The target is a DUF7793 domain-containing protein from Bacteroidota, possibly a single domain of it.

Target sequence: MDHKMWYDTDNDILCLEFTRDYLLEDVDPVINRSIELLEGKPYRQMMIFISKTAKVENRETREKTSQAFVTANIQDVAFVGGSAANRMIAKVMLKTGAVKTQGDFFKSKENGIQWLKSKR

Starting antibody Fv, with heavy (H:) and light (L:) chains each numbered sequentially: VH: EVQLVQSGAEVKKPGESLKISCKGSGYTFTNLEIGWVRQMPGKGLEWMGVIDPLNSNTRYSPSFQGQVTISADKSISTAYLQWSSLKASDTAMYYCARAMLVKKRGIEGYEIAVWGKGTTVTVSS VL: QSVLTQPPSASGTPGQRVTISCSGSSSNIGSFDVYWYQQLPGTAPKLFIYRNNHRRSGVPDRFSGSKSGTSASLAISGLRSEDEADYYCAATDSSSSADVFGTGTKVTVL

Computed backbone of the complex, before any changes:
């Protein structure tokens, strides 16, 4: 798994950036690292940066990811991307399984941060 | 319980090679980075560098770039610090530490909360 | 190789307040969070204060951190004999693209 993950200490948000397509094999490493990075943190919030060309591999990957948000007790997810196609794919991923996790889509990082903070 | 178990004390001569180890347990080793810190006798702490054990990406402090090699073997949950040719000035305590990547103002840094007990390295004729 | 400067020593009697300064620049303390570590004699460092002023779980509330401008401070109120240790500040330094530790302060309880 070569996607980039870090904790944003300015905003108290776990961040994930896709460096390539998001595959089924990425789901477990990403969620396991999310659990570690969120331990002891004040919020259960995540921001995911979607490049214009990165894709989620298939429906199984989307479904496993949605369930992983629930398993990791991630409450809010902001998707930040540059293209409408990327935002459409992310909308499908959120609706596939995770009724407890809130999600929305933003063109800019700043709007995503503002939305996440509004959920606190 | 999260632990970092370091290899035993080393007594070496100048010019010899050395590889010391740091084994992580109580967590999934590939989930967090391992950093190395030097403390020369009677001196303070010096950040040496880090490795992401999942992909072996490393980052060195400028003072240590080219002076040591940091590596990991994720199959045995172990990170390493290695010299090809020791100098007397390498005499020090070496700590490994579990590090979390953080960002502020777009700049990467690390939070260190879990430390190994250290490995003493003595280099003398 | 940016250095965070600390006084080499500080001392007090039991019950007194002791403060330890950590002086840096706009490339480190002025822009990034400060961490404080306690190192008891013969042991590894322990994280006491993270992100300027948050105590790690299990750290007594007599320890507090603060930062102003390019300087940070660790205060120990109600000094006790078990507080005798070396204390290090730490921060990210953008000019060297590395994390740096302060020079260290030995606290002695008289």
């Amino acid at each position: 798994m070569d996607h980039k993950m870090w904790y944003d200490t300015d905003n108290d948000i776990l961040c994930l950036e896709f460096t390539r397509d998001y595959l089924l094999e990425d789901v477990d490493p990403v969620i396991n690292r999310s659990i570690e990075l969120l331990e002891g943190k004040p919020y259960r919030q995540m921001m995911i940066f979607i490049s214009k060309t990165a894709k989620v591999e298939n429906r199984e990957t989307r479904e496993k990811t949605s369930q992983a948000f629930v398993t990791a007790n991630i409450q809010d997810v902001a998707f930040v991307g540059g293209s409408a196609a990327n935002r459409m794919i992310a909308k499908v991923m959120l609706k596939t399984g995770a009724v407890k996790t809130q999600g929305d889509f933003f063109k800019s990082k700043e709007n995503g941060i503002q939305w996440l903070k509004s959920k606190r | 319980e999260v632990q970092l178990v370091q290899s035993g004390a080393e007594v070496k001569k100048p010019g010899e090679s050395l590889k010391i180890s740091c084994k992580g347990s109580g967590y999934t080793f590939t989930n967090l980075e391992i950093g190395w810190v030097r403390q020369m006798p009677g001196k303070g702490l010096e950040w040496m560098g880090v490795i992401d054990p999942l992909n072996s990406n490393t980052r060195y402090s400028p003072s240590f770039q080219g002076q040591v090699t940091i590596s990991a073997d994720k199959s045995i949950s172990t990170a390493y610090l290695q010299w090809s040719s020791l100098k007397a000035s390498d005499t020090a305590m070496y700590y490994c530490a579990r590090a979390m990547l953080v960002k502020k103002r777009g700049i990467e840094g690390y939070e260190i909360a879990v430390w190994g007990k250290g490995t003493t390295v003595t280099v003398s004729s | 190789q940016s250095v965070l400067t600390q006084p080499p020593s500080a001392s007090g009697t039991p019950g007194q307040r002791v403060t330890i300064s950590c002086s840096g620049s706009s490339s480190n303390i002025g822009s990034f969070d400060v961490y404080w570590y306690q190192q008891l004699p013969g042991t590894a460092p322990k994280l006491f204060i993270y992100r300027n002023n948050h105590r790690r779980s299990g750290v007594p509330d007599r320890f507090s951190g603060s930062k102003s401008g390019t300087s940070a401070s660790l205060a120990i109120s109600g000094l006790r004999s078990e507080d005798e240790a070396d204390y290090y500040c730490a921060a990210t330094d953008s000019s060297s693209s590395a994390d740096v530790f302060g020079t260290g302060t030995k606290v002695t309880v008289l």

Every structure here, and every verdict on whether binding rises, falls or holds, is computed rather than measured.

## Step 1: H:L32G and H:R105K

Problem: Would H:L32G with H:R105K be a step backward for this binder?

Solution: Yes, predicted binding worsens greatly. In the starting design, our template, H:Leu32 in CDR-H1 rests against target Glu36, and the backbone of H:Arg105 in CDR-H3 hydrogen-bonds to target Asp10. The variant cannot be placed reliably. Glycine removes a packing side chain while lysine keeps the charge, so H:L32G is the likelier, though untested, cause.

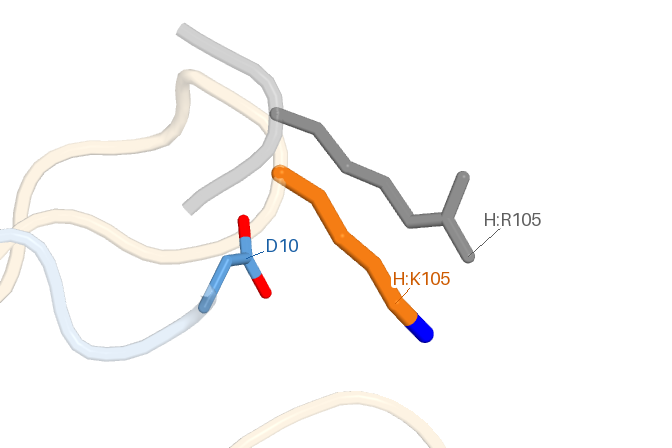
H:R105K near target Asp10, with the old side chain gray, the new one orange and the target blue. Throughout, dashed lines are the polar contacts of just the one model drawn; the text counts only contacts that most of the models share.

## Step 2: H:M100V

Problem: How would binding shift if the template took on H:M100V?

Solution: It is predicted to weaken sharply. H:Met100 in CDR-H3 lies against target Leu37 and Lys41, whereas valine yields no dependable complex. Branching next to the backbone may suit this loop position poorly.

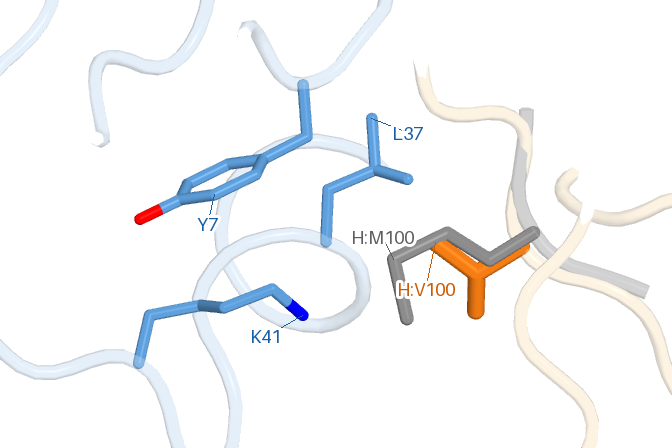
H:M100V with target Tyr7, Leu37 and Lys41.

## Step 3: L:F32Q

Problem: Does L:F32Q compromise recognition of the target?

Solution: No, predicted recognition improves, and this variant becomes the template. Neither side chain at this CDR-L1 position holds a lasting target contact, but neighboring L:Asp33 gains a hydrogen bond to target Thr9. The benefit may therefore be indirect.

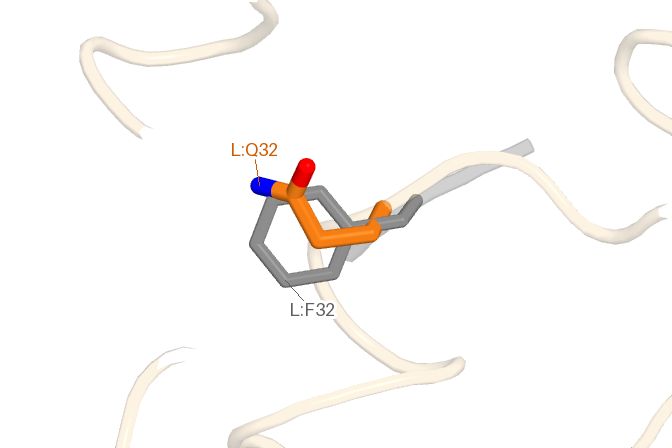
L:F32Q, with no target residue close enough to draw.

## Step 4: H:M100L and H:K103E

Problem: Would H:M100L with H:K103E set the binder back?

Solution: Yes, modelled binding falls steeply, and the template stays. H:Met100 meets target Leu37 and Lys41. H:Lys103 leans on target Trp6 and forms backbone hydrogen bonds with target Tyr7 and Thr9. Glutamate might seem a good answer to the nearby positive charge of target Lys4, yet no credible pose emerges. Either substitution could be responsible.

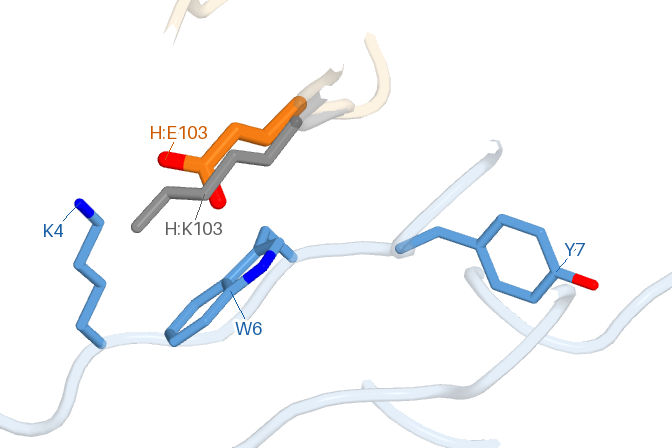
H:K103E with target Lys4, Trp6 and Tyr7.

## Step 5: H:L32Y and H:N55K

Problem: How would binding respond to H:L32Y with H:N55K?

Solution: It is expected to weaken greatly, so neither is kept. H:Leu32 grazes target Glu36 and Leu37, and H:Asn55 in CDR-H2 brushes target Met1 and Asp2. Both replacements are larger and might crowd these spots, but the variant's placement is too uncertain to tell.

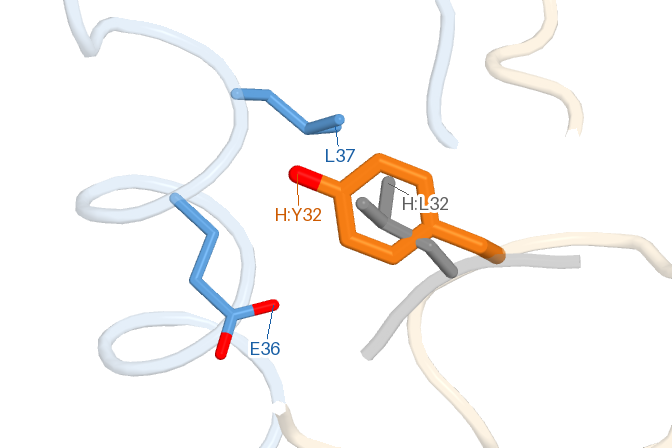
H:L32Y with target Glu36 and Leu37.

## Step 6: H:L32N and L:R51G

Problem: Do H:L32N and L:R51G compromise recognition?

Solution: Yes, predicted recognition suffers badly, and the template stands. L:Arg51 in CDR-L2 lies against target Thr9 and forms a salt bridge with target Asp12, neither of which a glycine can reproduce. Asparagine also makes H:32 polar beside target Leu37. No reliable pose results, and the two effects cannot be separated.

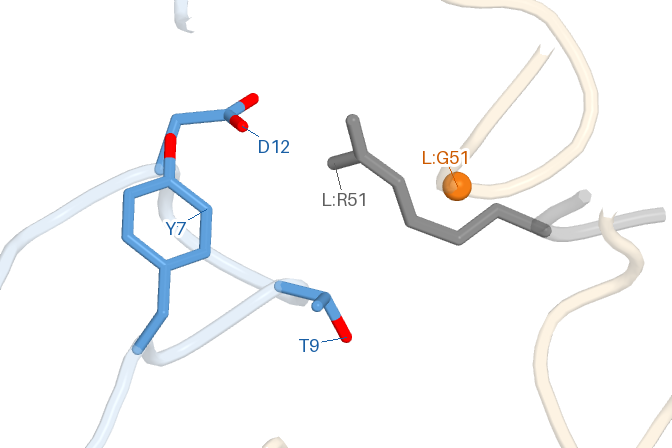
L:R51G with target Tyr7, Thr9 and Asp12.

## Step 7: H:T30N and H:K104I

Problem: Would H:T30N with H:K104I be a step backward?

Solution: Yes, a large one in the prediction, and both are dropped. H:Thr30 in CDR-H1 hydrogen-bonds through its backbone to target Arg33, while H:Lys104 pairs with target Asp10. The variant finds no convincing position. Asparagine could in principle keep a backbone bond, but isoleucine cannot form a salt bridge, making it the stronger suspect.

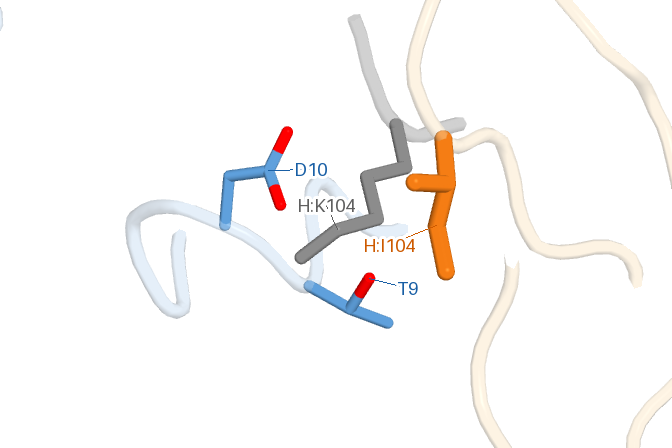
H:K104I with target Thr9 and Asp10.

## Step 8: L:R51Y

Problem: How would binding shift with L:R51Y?

Solution: It is predicted to weaken, so arginine stays. Tyrosine keeps the contact with target Thr9 and adds target Tyr7 and Lys41, but gives up the salt bridge to target Asp12. Broader packing apparently does not repay the lost charge pair.

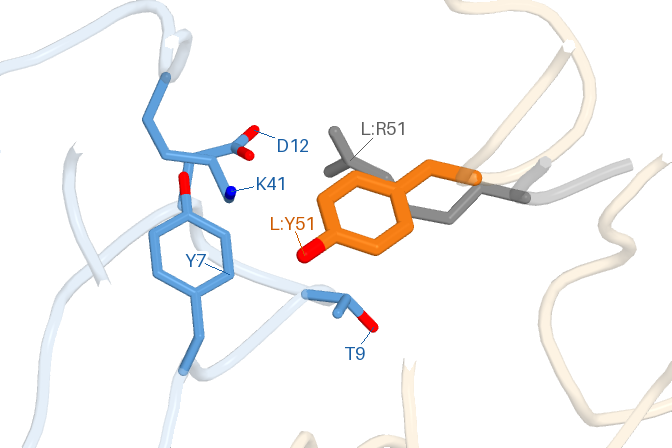
L:R51Y with target Tyr7, Thr9, Asp12 and Lys41.

## Step 9: H:N55V

Problem: Does H:N55V compromise recognition?

Solution: No, predicted recognition is about the same, and the template is unchanged. Valine settles against target Asp2, which asparagine only skims. Elsewhere, H:Lys103 no longer sits near the like charge of target Lys4, and L:Arg51 loses its packing against target Thr9. These changes may cancel out.

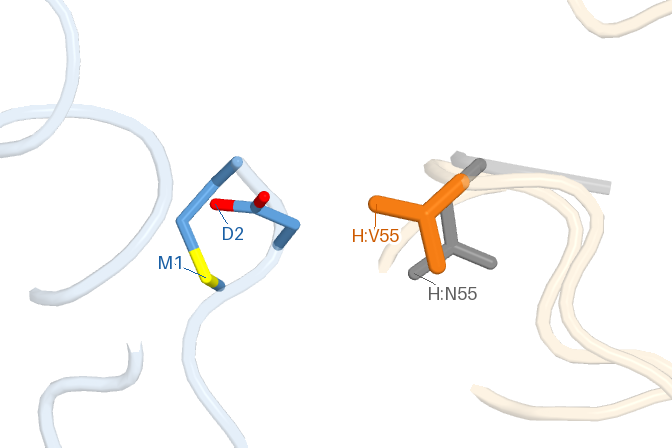
H:N55V with target Met1 and Asp2.

## Step 10: H:V102I and L:N53K

Problem: Would H:V102I with L:N53K set the binder back?

Solution: No, the prediction is a step forward, and both enter the template. Isoleucine at H:102 in CDR-H3 rests on target Thr9 as valine does, perhaps more snugly. L:53 in CDR-L2 makes no persistent contact before or after, and L:Asp33 loses its hydrogen bond to target Thr9. The contacts do not show which substitution helps.

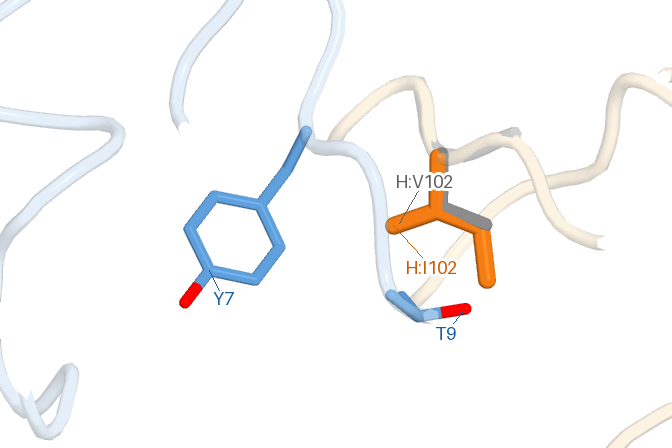
H:V102I with target Tyr7 and Thr9.

## Step 11: H:Y27Q

Problem: How would binding shift if the template took on H:Y27Q?

Solution: It is predicted to strengthen, and the substitution is carried forward. H:Tyr27 in CDR-H1 just reaches target Glu36, while glutamine has no stable contact. H:Leu54 now meets target Pro29 and H:Asn55 meets target Asp2, although H:Arg98 loses its salt bridge to target Glu36. Removing the ring may let the binder settle differently.

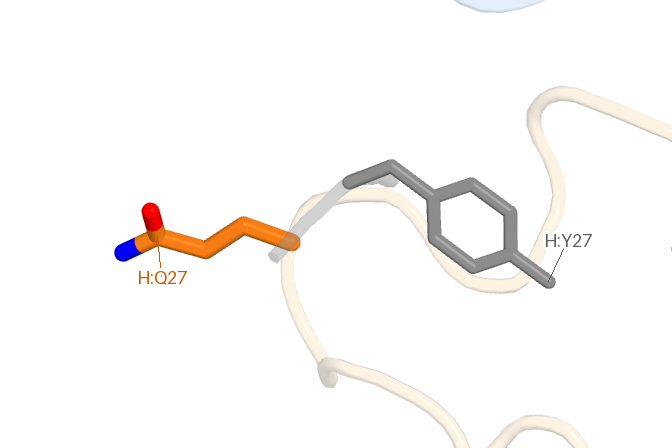
H:Y27Q, with the old binder laid onto the new pose and no target residue near enough to draw.

## Step 12: H:D52L

Problem: Does H:D52L compromise recognition?

Solution: Yes, severely in the model, so aspartate stays. H:Asp52 in CDR-H2 forms a salt bridge with target Arg33, on a helix. With uncharged leucine, no trustworthy complex is found, suggesting that this charge pair is an anchor.

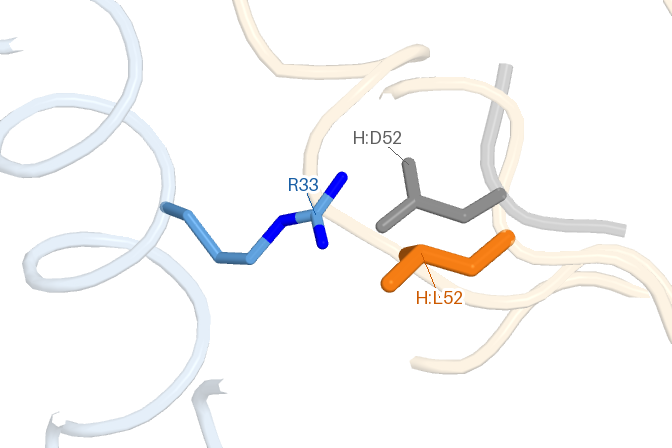
H:D52L near target Arg33, with the variant laid onto the earlier design's pose.

## Step 13: H:L101T

Problem: Would H:L101T be a step backward?

Solution: Yes, predicted binding worsens greatly, and the template holds. Like leucine, threonine at this CDR-H3 position touches target Trp6 and keeps the backbone hydrogen bond with target Tyr7, but H:Glu108 loses its salt bridge to target Lys4. A more polar side chain probably covers the tryptophan less well and may unsettle the loop.

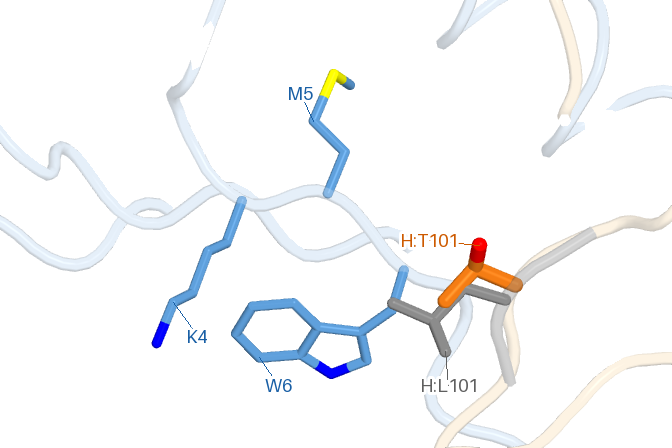
H:L101T with target Lys4, Met5 and Trp6.

## Step 14: H:M100A and H:I112M

Problem: How would binding respond to H:M100A with H:I112M?

Solution: It is expected to strengthen, giving a new template. Alanine only grazes target Leu37, where methionine sits firmly, and H:112 in CDR-H3 has no lasting target contact either way. H:Arg98 regains its salt bridge to target Glu36 and H:Glu111 forms one with target Lys41, while H:Leu54 leaves target Pro29. The smaller residue may make room for these charge pairs, but neither substitution is tested alone.

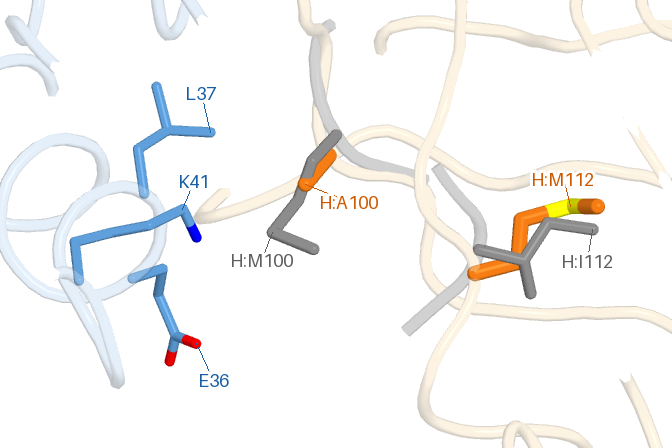
H:M100A and H:I112M with target Glu36, Leu37 and Lys41.

## Step 15: H:L32F and H:A100V

Problem: Do H:L32F and H:A100V compromise recognition?

Solution: Yes, predicted recognition declines, and neither is kept. H:Leu32 contacts target Glu36 and Leu37, but phenylalanine keeps only Glu36. Valine at H:100 presses more closely on target Leu37 than alanine does, yet the pair still loses, echoing valine's poor result in step 2.

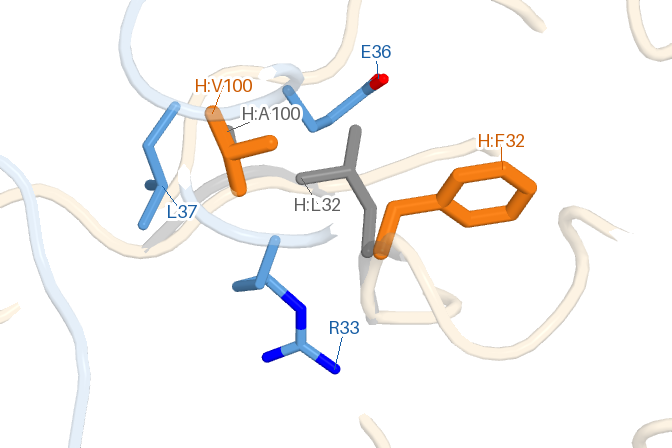
H:L32F and H:A100V with target Arg33, Glu36 and Leu37.

## Step 16: H:L32F and H:L101K

Problem: Would H:L32F with H:L101K set the binder back?

Solution: Yes, modelled binding worsens, and the template remains. Phenylalanine again misses target Leu37, and H:Asn31 loses contact with target Glu36. Lysine preserves the contacts with target Trp6 and Tyr7 but, as with threonine, the salt bridge from H:Glu108 to target Lys4 disappears. Both substitutions may contribute.

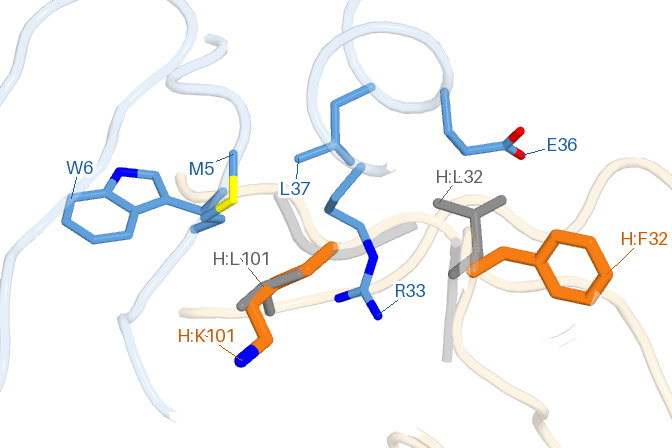
H:L101K and H:L32F with target Met5, Trp6, Arg33, Glu36 and Leu37.

## What the predictions favor

The best design is the template from step 14, carrying H:Y27Q, H:M100A, H:V102I, H:I112M, L:F32Q and L:N53K. It is predicted to bind far better than the start, with a confidently modelled interface.

Final sequence: VH: EVQLVQSGAEVKKPGESLKISCKGSGQTFTNLEIGWVRQMPGKGLEWMGVIDPLNSNTRYSPSFQGQVTISADKSISTAYLQWSSLKASDTAMYYCARAALIKKRGIEGYEMAVWGKGTTVTVSS VL: QSVLTQPPSASGTPGQRVTISCSGSSSNIGSQDVYWYQQLPGTAPKLFIYRNKHRRSGVPDRFSGSKSGTSASLAISGLRSEDEADYYCAATDSSSSADVFGTGTKVTVL

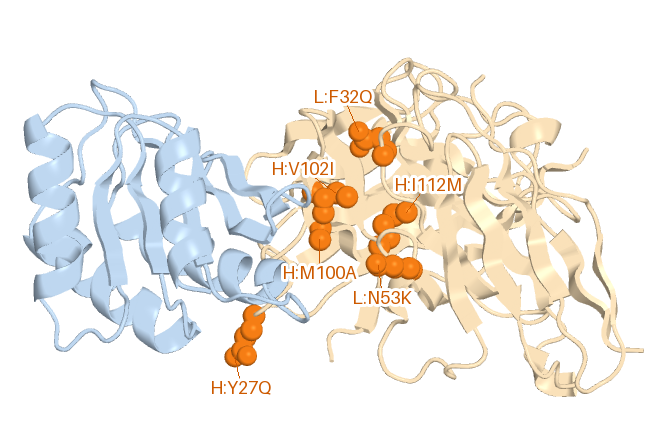
The final complex, with the target pale blue, the binder pale orange and side chains that differ from the start as orange spheres.

Along the target's strand and adjoining loop, the predictions favor a CDR-H3 that bonds backbone to backbone with Tyr7 and Thr9. H:Leu101 and H:Lys103 cover target Trp6, and a branched hydrophobic residue at H:102 meets target Thr9. On the target's helix, leucine at H:32 suits Glu36 and Leu37, while the backbones of H:Thr30 and H:Asn31 hold Arg33. A small residue at H:100 works, at least alongside H:Met112.

Complementary charges complete the interface. Acidic H:Asp52, H:Glu108 and H:Glu111 face target Arg33, Lys4 and Lys41, respectively. Basic H:Arg98, H:Lys104 and L:Arg51 face target Glu36, Asp10 and Asp12.

The predictions argue against removing the charge at H:52 or L:51, a polar residue at H:101, and valine at H:100. Every replacement of H:Leu32 also loses, though always in company with another substitution. Positions with little direct contact are worth exploring, since exchanging the aromatic rings at H:27 and L:32 for glutamine improves predicted binding in both cases.